# Designing a minibinder against the Obg domain

The target is the Obg domain of the GTPase Obg from Baumannia cicadellinicola subsp. Homalodisca coagulata. The site combines a short helix, nearby strands and loops, and residues near both ends of the chain.

Target sequence: MKFIDEATIIVAAGDGGNGCISFRREKYIPFGPAEGGDGGNGGNVWLQADENLNTLIDYHFQHNFHAENGKHGQGKNFTGKCGKDLTIKVPIGTRVVDQNTNEILGDLIVHQQYLLVAKGGLRGLGNNHFKSSANCTPRKKTNGTKGEIRRLQLELILL

Starting binder, 73 residues: DRELRRRRIQIRKQLILDHLRERLRQYERQRRARERGDYGDYGDYEIGGAPEILTEDDVPLMYRLMRRVRAVQ

Folding the sequences together gives this model.
């Protein structure tokens, strides 16, 4: 042990949204040019030091946190909305350790200090992205990538 | 200094126990309000950790945490 003010949490950043395959629909033309839009990036997860918090004990009641996924792309070159970031507040003096790697990710020692703990997934690309003079109707898109998931040990450091 | 560290641990223990006792009082206030039909709003997840609405399932955990905290030397 043996700090008495500690907690373990699981944080999951949002996944990136997929790209879309879509074609402009035109009279007299079976398939118009590609117009599938991109997805949005997934939201990040941050920790923030907050002087108004005194203990980590409440994280024993809620220990799973997920930032918002990015939305998928749509036709008419509409880009999917990026996922909203999630900010988790901790007391000043909190040390953050990745439990899987045992790496110290940082110490949050200043009020309103931020620490990125899980990076959101990257957006996928729609078929409009792959248009060229040689092929204006590509049937290609990419999917969004997965957001990071981490198991964090939070420890309040005693001076 | 061993003595200084032990005093800081006792202060931290008392802070945590007081916090958990207040969470129990909060649960009792919420339960009594529900019995009167007075329901609170669910807040944002800008979180100091705890859910805004405590449930009956949280009570055994609160008592278990109090026992664990009291046992730390």
């Amino acid at each position: 042990m043996k700090f008495i003010d500690e907690a373990t949490i699981i944080v999951a950043a949002g996944d990136g949204g997929n790209g879309c395959i879509s074609f402009r629909r035109e009279k007299y033309i079976p398939f118009g040019p590609a117009e599938g839009g991109d997805g949005g990036n997934g939201g990040n997860v941050w920790l923030q030091a907050d002087e108004n918090l005194n203990t980590l004990i409440d994280y024993h009641f809620q220990h799973n946190f997920h930032a918002e996924n990015g939305k998928h792309g749509q036709g008419k070159n509409f880009t999917g909305k990026c996922g909203k970031d999630l900010t988790i507040k901790v007391p000043i003096g909190t040390r953050v350790v990745d439990q899987n790697t045992n790496e110290i990710l940082g110490d949050l020692i200043v009020h309103q200090q931020y620490l990125l703990v899980a990076k959101g997934g990257l957006r996928g690309l729609g078929n409009n992205h792959f248009k060229s003079s040689a092929n204006c109707t590509p049937r290609k898109k990419t999917n969004g990538t997965k957001g990071e998931i981490r198991r964090l040990q939070l420890e309040l450091i005693l001076l | 200094d061993r003595e200084l560290r032990r005093r800081r641990i006792q202060i931290r223990k008392q802070l945590i126990l007081d916090h958990l006792r207040e969470r129990l009082r909060q649960y009792e206030r919420q339960r009594r309000a529900r019995e009167r039909g007075d329901y609170g709003d669910y807040g944002d997840y800008e979180i100091g950790g705890a859910p805004e609405i405590l449930t009956e399932d949280d009570v055994p955990l609160m008592y278990r945490l109090m026992r664990r905290v009291r046992a730390v030397q």

All structures and outcomes here are computed, and none is confirmed by experiment. Every change is to the binder, and each variant is built from and compared with the incumbent, the best design so far.

## p.Ala50His

Is p.Ala50His a neutral change as far as binding goes?

Prediction: Yes, neutral. In the binder's second strand, Ala50 rests against target Asp58, whereas histidine reaches target Leu86. One contact replaces another, and the starting design remains the incumbent.

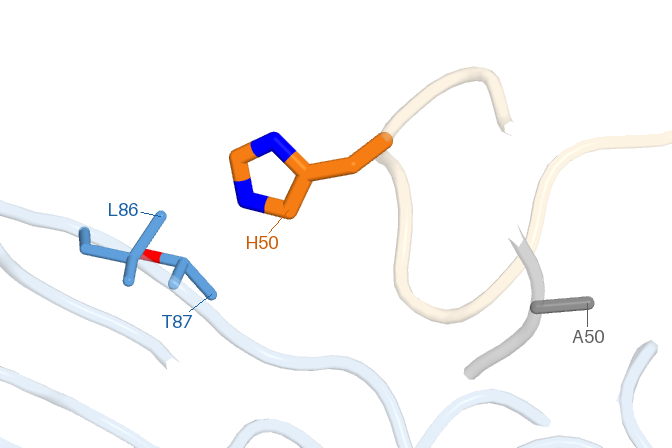
p.Ala50His near target Leu86 and Thr87 (blue), with the old side chain gray, the new one orange and the old binder laid onto the new pose. These views use one predicted model apiece and draw its polar contacts as dashes; the text counts only contacts that most of the models share.

## p.Leu15Ile and p.Glu46Leu

Is it true that p.Leu15Ile with p.Glu46Leu would leave binding unaffected?

Prediction: No, binding would rise. In the first helix, Ile15 keeps leucine's contact with target Asn54 but loses Thr55. Position 46, in the first strand, has no steady partner before or after. Its neighbour Ile47, however, now meets target Asp58 and Tyr59, suggesting that the strand settles differently. Neither change can be credited alone, and both are carried forward.

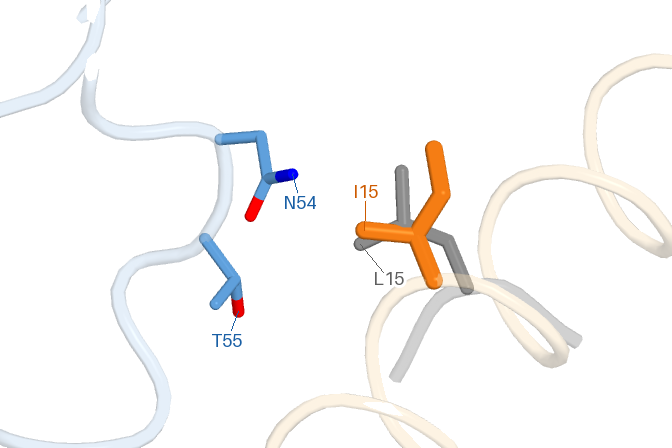
p.Leu15Ile beside target Asn54 and Thr55.

## p.Ile15Asn

Which direction does binding move with p.Ile15Asn?

Prediction: Sharply downward. Ile15 lies against target Asn54, but with asparagine the binder cannot be placed reliably. Leucine and isoleucine both support a complex, so this position probably needs nonpolar bulk despite its polar partner. Ile15 stays.

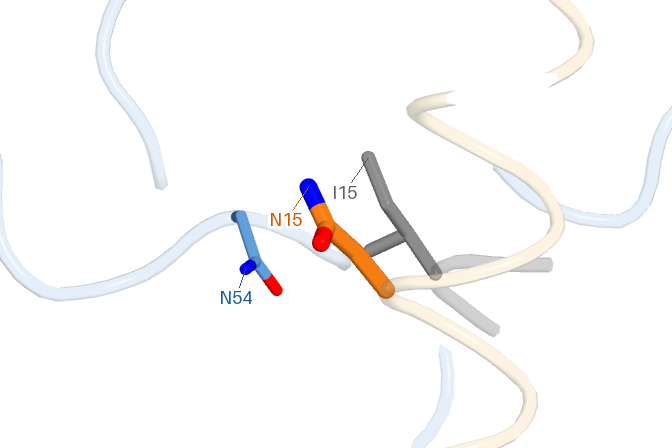
p.Ile15Asn with target Asn54.

## p.Glu52Tyr

How does p.Glu52Tyr stack up against the incumbent on binding?

Prediction: Ahead of it. Glu52, in the second strand, only grazes target Phe61 and Gln62. Tyrosine lies against both and hydrogen-bonds to the Phe61 backbone, a plausible use of its ring and hydroxyl. Binder Gly48 also gains hydrogen bonds to target Tyr59 and the Lys89 backbone. This variant becomes the incumbent.

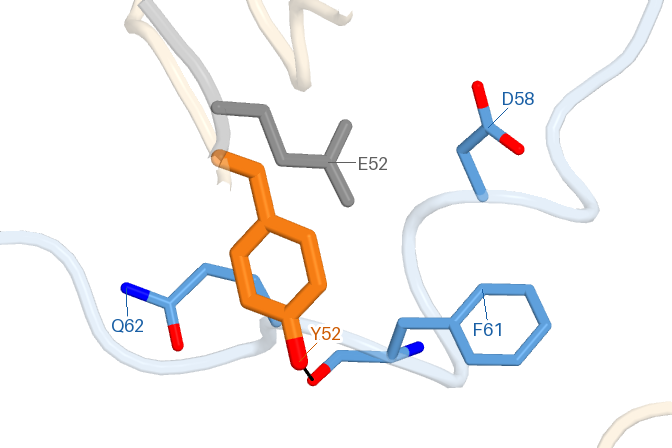
p.Glu52Tyr among target Asp58, Phe61 and Gln62.

## p.Ile9Val and p.Leu65Thr

Is p.Ile9Val with p.Leu65Thr neutral for binding?

Prediction: No, it is detrimental. Shortening Ile9 in the first helix removes its contact with target Met1. In the second helix, Leu65 covers target Ile57, His60 and Phe61, while the smaller, more polar threonine reaches only Ile57. Binder Tyr52 also loses Phe61. Reduced nonpolar coverage may explain the decline, and neither change is kept.

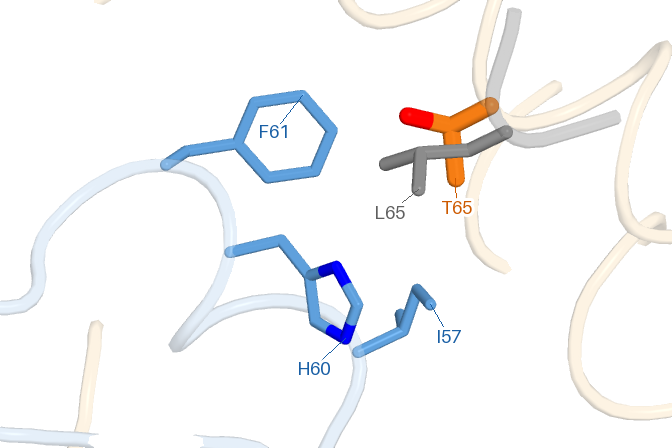
p.Leu65Thr facing target Ile57, His60 and Phe61.

## p.Tyr52Pro

Would p.Tyr52Pro leave binding unaffected?

Prediction: No, binding would drop. Proline keeps target Gln62 but gives up tyrosine's packing and hydrogen bond at Phe61, and binder Gly48 loses its bonds to target Tyr59 and Lys89. Since glutamate also fares worse than tyrosine, the aromatic side chain probably helps seat this whole region. Tyr52 stays.

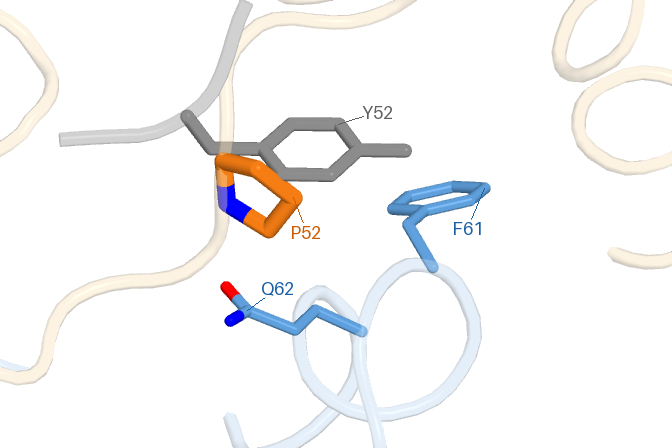
p.Tyr52Pro beside target Phe61 and Gln62.

## p.Arg12Gln and p.Ala50His

Which way does binding move with p.Arg12Gln and p.Ala50His together?

Prediction: Upward. In the first helix, Gln12 trades arginine's salt bridge with target Asp5 for a hydrogen bond, retains Ile4, Leu156 and the Asn54 backbone, and adds Leu158. Ala50 has no steady partner in this incumbent, while His50 meets target Leu86 and hydrogen-bonds to the Thr87 backbone. Histidine alone is neutral in the starting design, but the surroundings now differ, so credit stays with the pair. Both are carried forward.

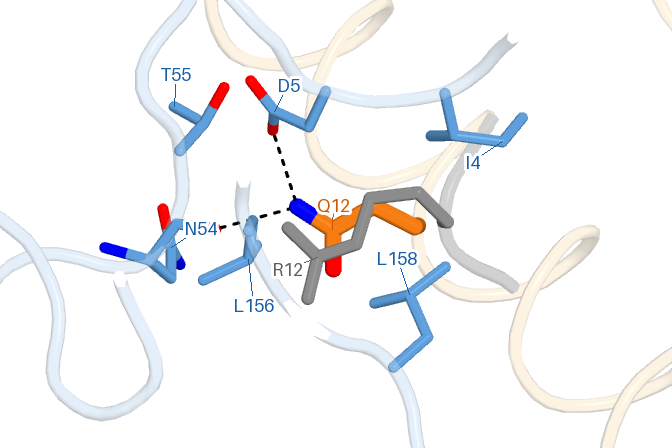
p.Arg12Gln among target Ile4, Asp5, Asn54, Thr55, Leu156 and Leu158.

## p.Arg8Ile and p.Leu65Glu

How does p.Arg8Ile with p.Leu65Glu compare with the incumbent on binding?

Prediction: It falls behind. Arg8, in the first helix, only brushes the target's tail, and isoleucine rests on Leu158 there. Glu65 hydrogen-bonds to target His60 but abandons leucine's contacts with Ile57 and Phe61. A charge beside those nonpolar residues is a plausible cost, though it is not isolated. Both changes are dropped.

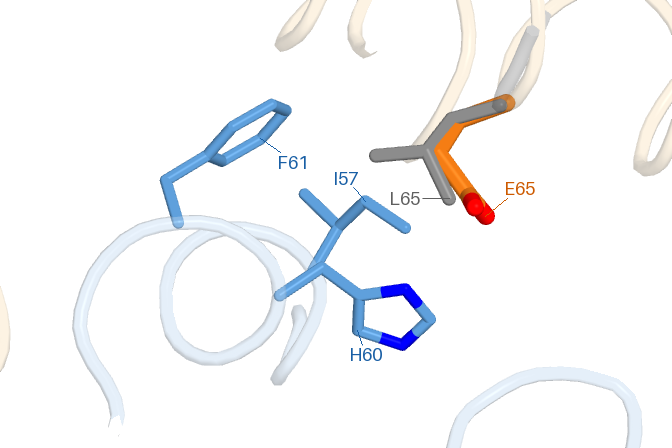
p.Leu65Glu facing target Ile57, His60 and Phe61.

## p.Tyr45Val

Is p.Tyr45Val a neutral change for binding?

Prediction: No, it is beneficial. Tyr45, in the first strand, touches and hydrogen-bonds to target Asp58, whereas valine has no steady partner. The contacts do not explain the gain, though valine's preference for strands might contribute. This variant becomes the incumbent.

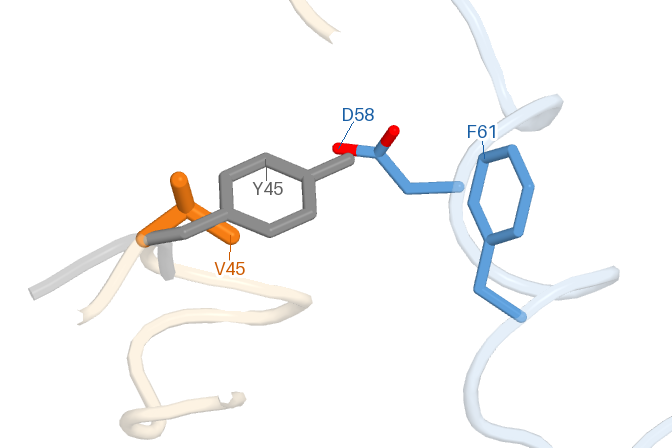
p.Tyr45Val near target Asp58 and Phe61.

## p.Arg8Glu

Is it true that p.Arg8Glu would leave binding unaffected?

Prediction: Yes, essentially unaffected. In this incumbent, Arg8 touches target Leu159 and hydrogen-bonds to its backbone. Glutamate keeps only the packing. Tolerance of a reversed charge suggests that this bond contributes little. The incumbent stands.

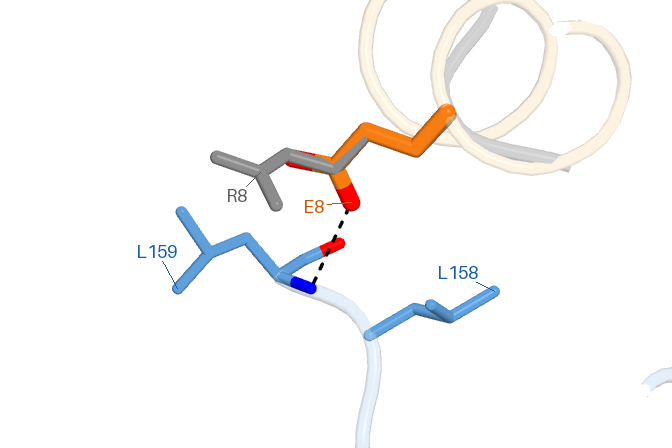
p.Arg8Glu beside target Leu158 and Leu159.

## p.Ile47Pro and p.Leu65Met

In which direction do p.Ile47Pro and p.Leu65Met move binding?

Prediction: Steeply downward. Ile47 sits against target Asp58, Tyr59 and Gln62, but proline shifts to Leu53 and Lys89. Binder Gly48, His50 and Tyr52 all lose hydrogen bonds to the target backbone, so proline may be distorting the strand. Met65 also loses target Phe61, which leaves the blame uncertain. Neither change is kept.

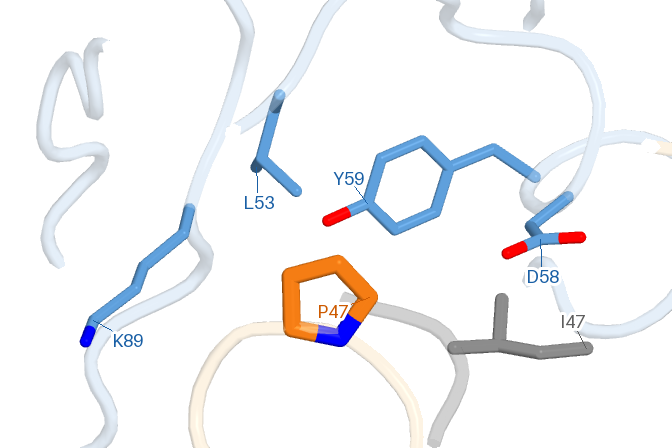
p.Ile47Pro with target Leu53, Asp58, Tyr59 and Lys89, the old binder laid onto the new pose.

## p.Ile16Tyr and p.Arg23Lys

How does p.Ile16Tyr with p.Arg23Lys stack up on binding?

Prediction: Behind the incumbent. Both lie in the first helix. Tyr16 retains target Asp5 and Ile57, adding Phe3 and a hydrogen bond to His60, while Lys23 preserves the salt bridge to target Asp58. Yet binder His19 loses Asp58 and binder Leu65 loses Ile57. The larger ring may displace established contacts, and the pair is discarded.

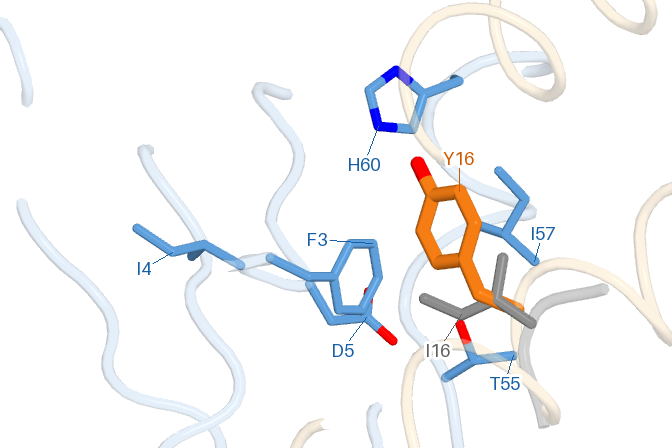
p.Ile16Tyr among target Phe3, Ile4, Asp5, Thr55, Ile57 and His60.

## p.Ile16Leu and p.Gly48Ala

Are p.Ile16Leu and p.Gly48Ala together neutral for binding?

Prediction: No, they are strongly detrimental. Leu16 keeps target Asp5 and Ile57 and adds Ile4. In the loop between the binder's strands, Ala48 touches target Phe65 but forfeits glycine's backbone bond to Lys89, and binder His50 loses target Leu86 and Thr87. The turn may need glycine's flexibility, although leucine could share the blame. The incumbent stands.

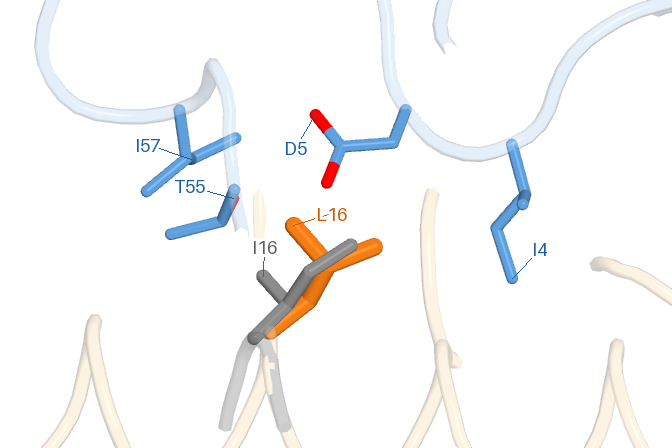
p.Ile16Leu among target Ile4, Asp5, Thr55 and Ile57.

## p.Arg8Ser and p.Val72Tyr

Would p.Arg8Ser with p.Val72Tyr leave binding unaffected?

Prediction: Yes, more or less. Ser8 loses arginine's bond to target Leu159 and only skims the tail. Near the binder's end, Tyr72 keeps valine's contact with target Ile4, adds Phe3 and hydrogen-bonds to the Lys2 backbone. These edge contacts may matter little or cancel out. Neither change is adopted.

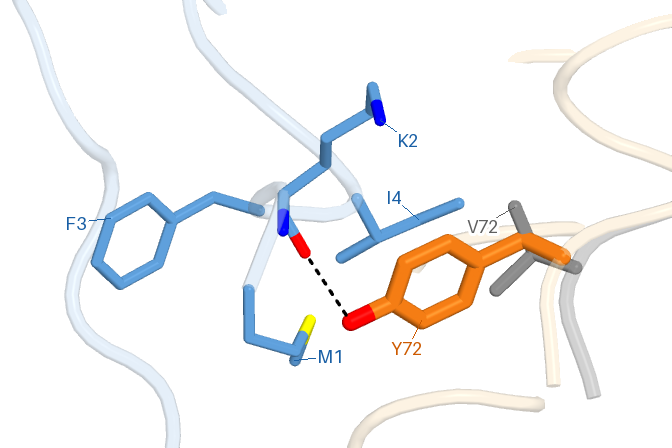
p.Val72Tyr beside target Met1, Lys2, Phe3 and Ile4.

## p.Ile47Lys and p.Val72Ile

Which direction does binding take with p.Ile47Lys and p.Val72Ile?

Prediction: Downward. Ile72 touches target Ile4 just as valine does. Lys47 leaves target Asp58, Tyr59 and Gln62 for Leu53, and binder Gly48 and His50 lose their bonds to the target backbone. The resemblance to the Pro47 variant suggests that isoleucine anchors the strand. Both changes are dropped.

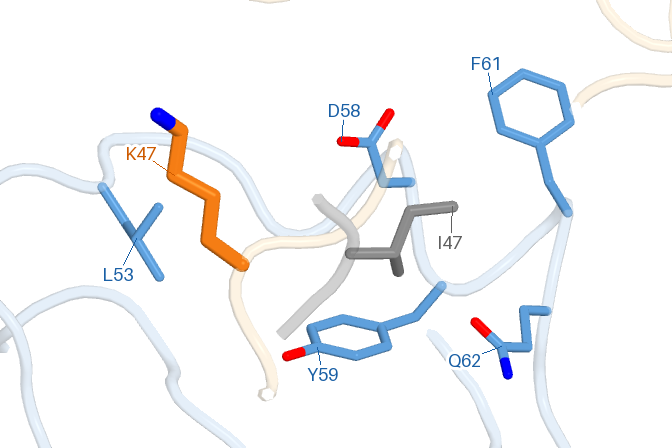
p.Ile47Lys among target Leu53, Asp58, Tyr59, Phe61 and Gln62.

## p.Asp58Asn

How does p.Asp58Asn compare with the incumbent on binding?

Prediction: Roughly level. This is the binder's own Asp58, in its second helix. Aspartate and the similarly sized asparagine both rest on target Phe61, so the charge appears unimportant. The incumbent stands.

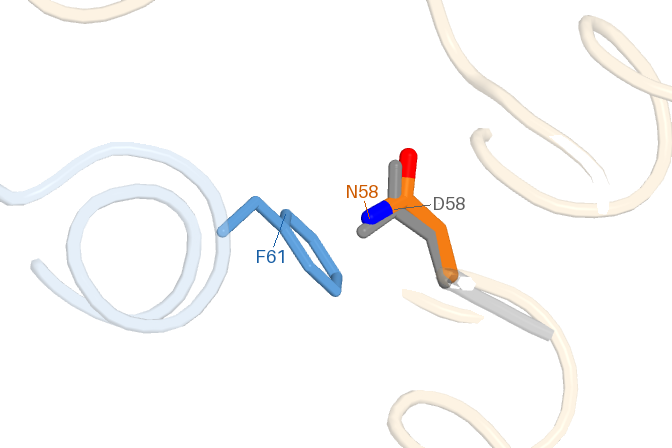
p.Asp58Asn beside target Phe61.

## p.Leu20Lys

Is p.Leu20Lys a neutral change as far as binding goes?

Prediction: No, it is severely detrimental. Leu20, in the first helix, covers target Ile57 and Phe61. With lysine, no trustworthy placement of the binder emerges, probably because burying a charge against this hydrophobic patch is costly. Leu20 stays.

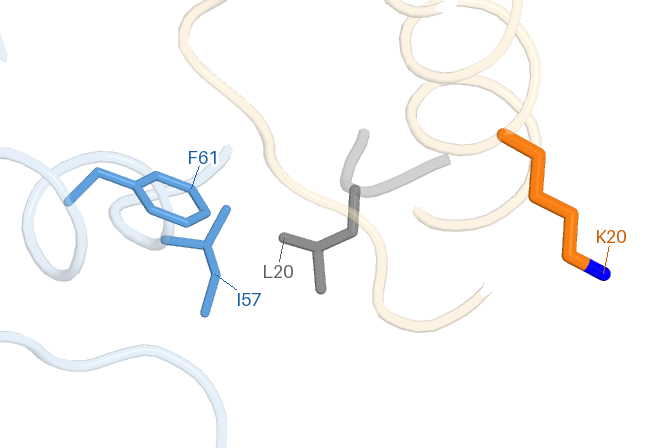
p.Leu20Lys with target Ile57 and Phe61, the variant laid onto the earlier design's pose.

## What this target wants from a binder

The best design carries p.Arg12Gln, p.Leu15Ile, p.Tyr45Val, p.Glu46Leu, p.Ala50His and p.Glu52Tyr. It is predicted to bind far better than the start, with a confidently modelled interface.

Final sequence: DRELRRRRIQIQKQIILDHLRERLRQYERQRRARERGDYGDYGDVLIGGHPYILTEDDVPLMYRLMRRVRAVQ

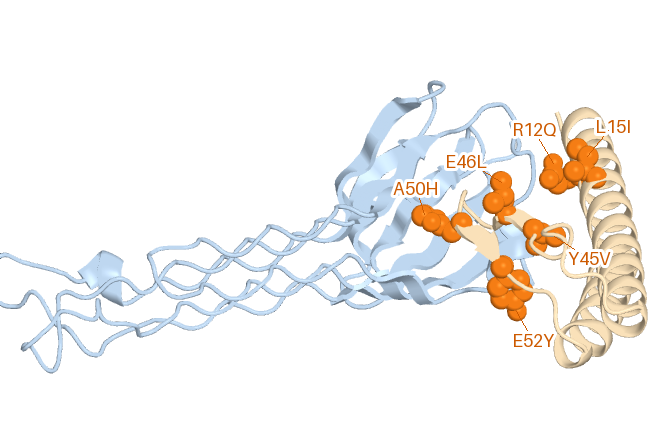
The whole final complex, with the target pale blue, the binder pale orange and side chains that differ from the start as orange spheres.

The predictions favor nonpolar cover for target Ile57 and Phe61, supplied chiefly by binder Ile16, Leu20 and Leu65, and an aliphatic residue at binder position 15 against target Asn54. Around this core, binder Gln12 hydrogen-bonds to target Asp5 and Asn54, while binder His19 and Arg23 engage target Asp58.

In the binder's strands, they favor tyrosine at 52 against target Phe61 and Gln62, and valine over tyrosine at 45. Binder Ile47 appears to anchor the region, with Gly48 and His50 bonding to the target backbone at Lys89 and Thr87. Binder positions 8, 58 and 72 look more forgiving.

The clearest things to avoid are asparagine at binder position 15, lysine at 20 and proline at 52. Replacing binder Ile16, Ile47, Gly48 or Leu65 also looks unfavorable, though that evidence comes only from paired changes.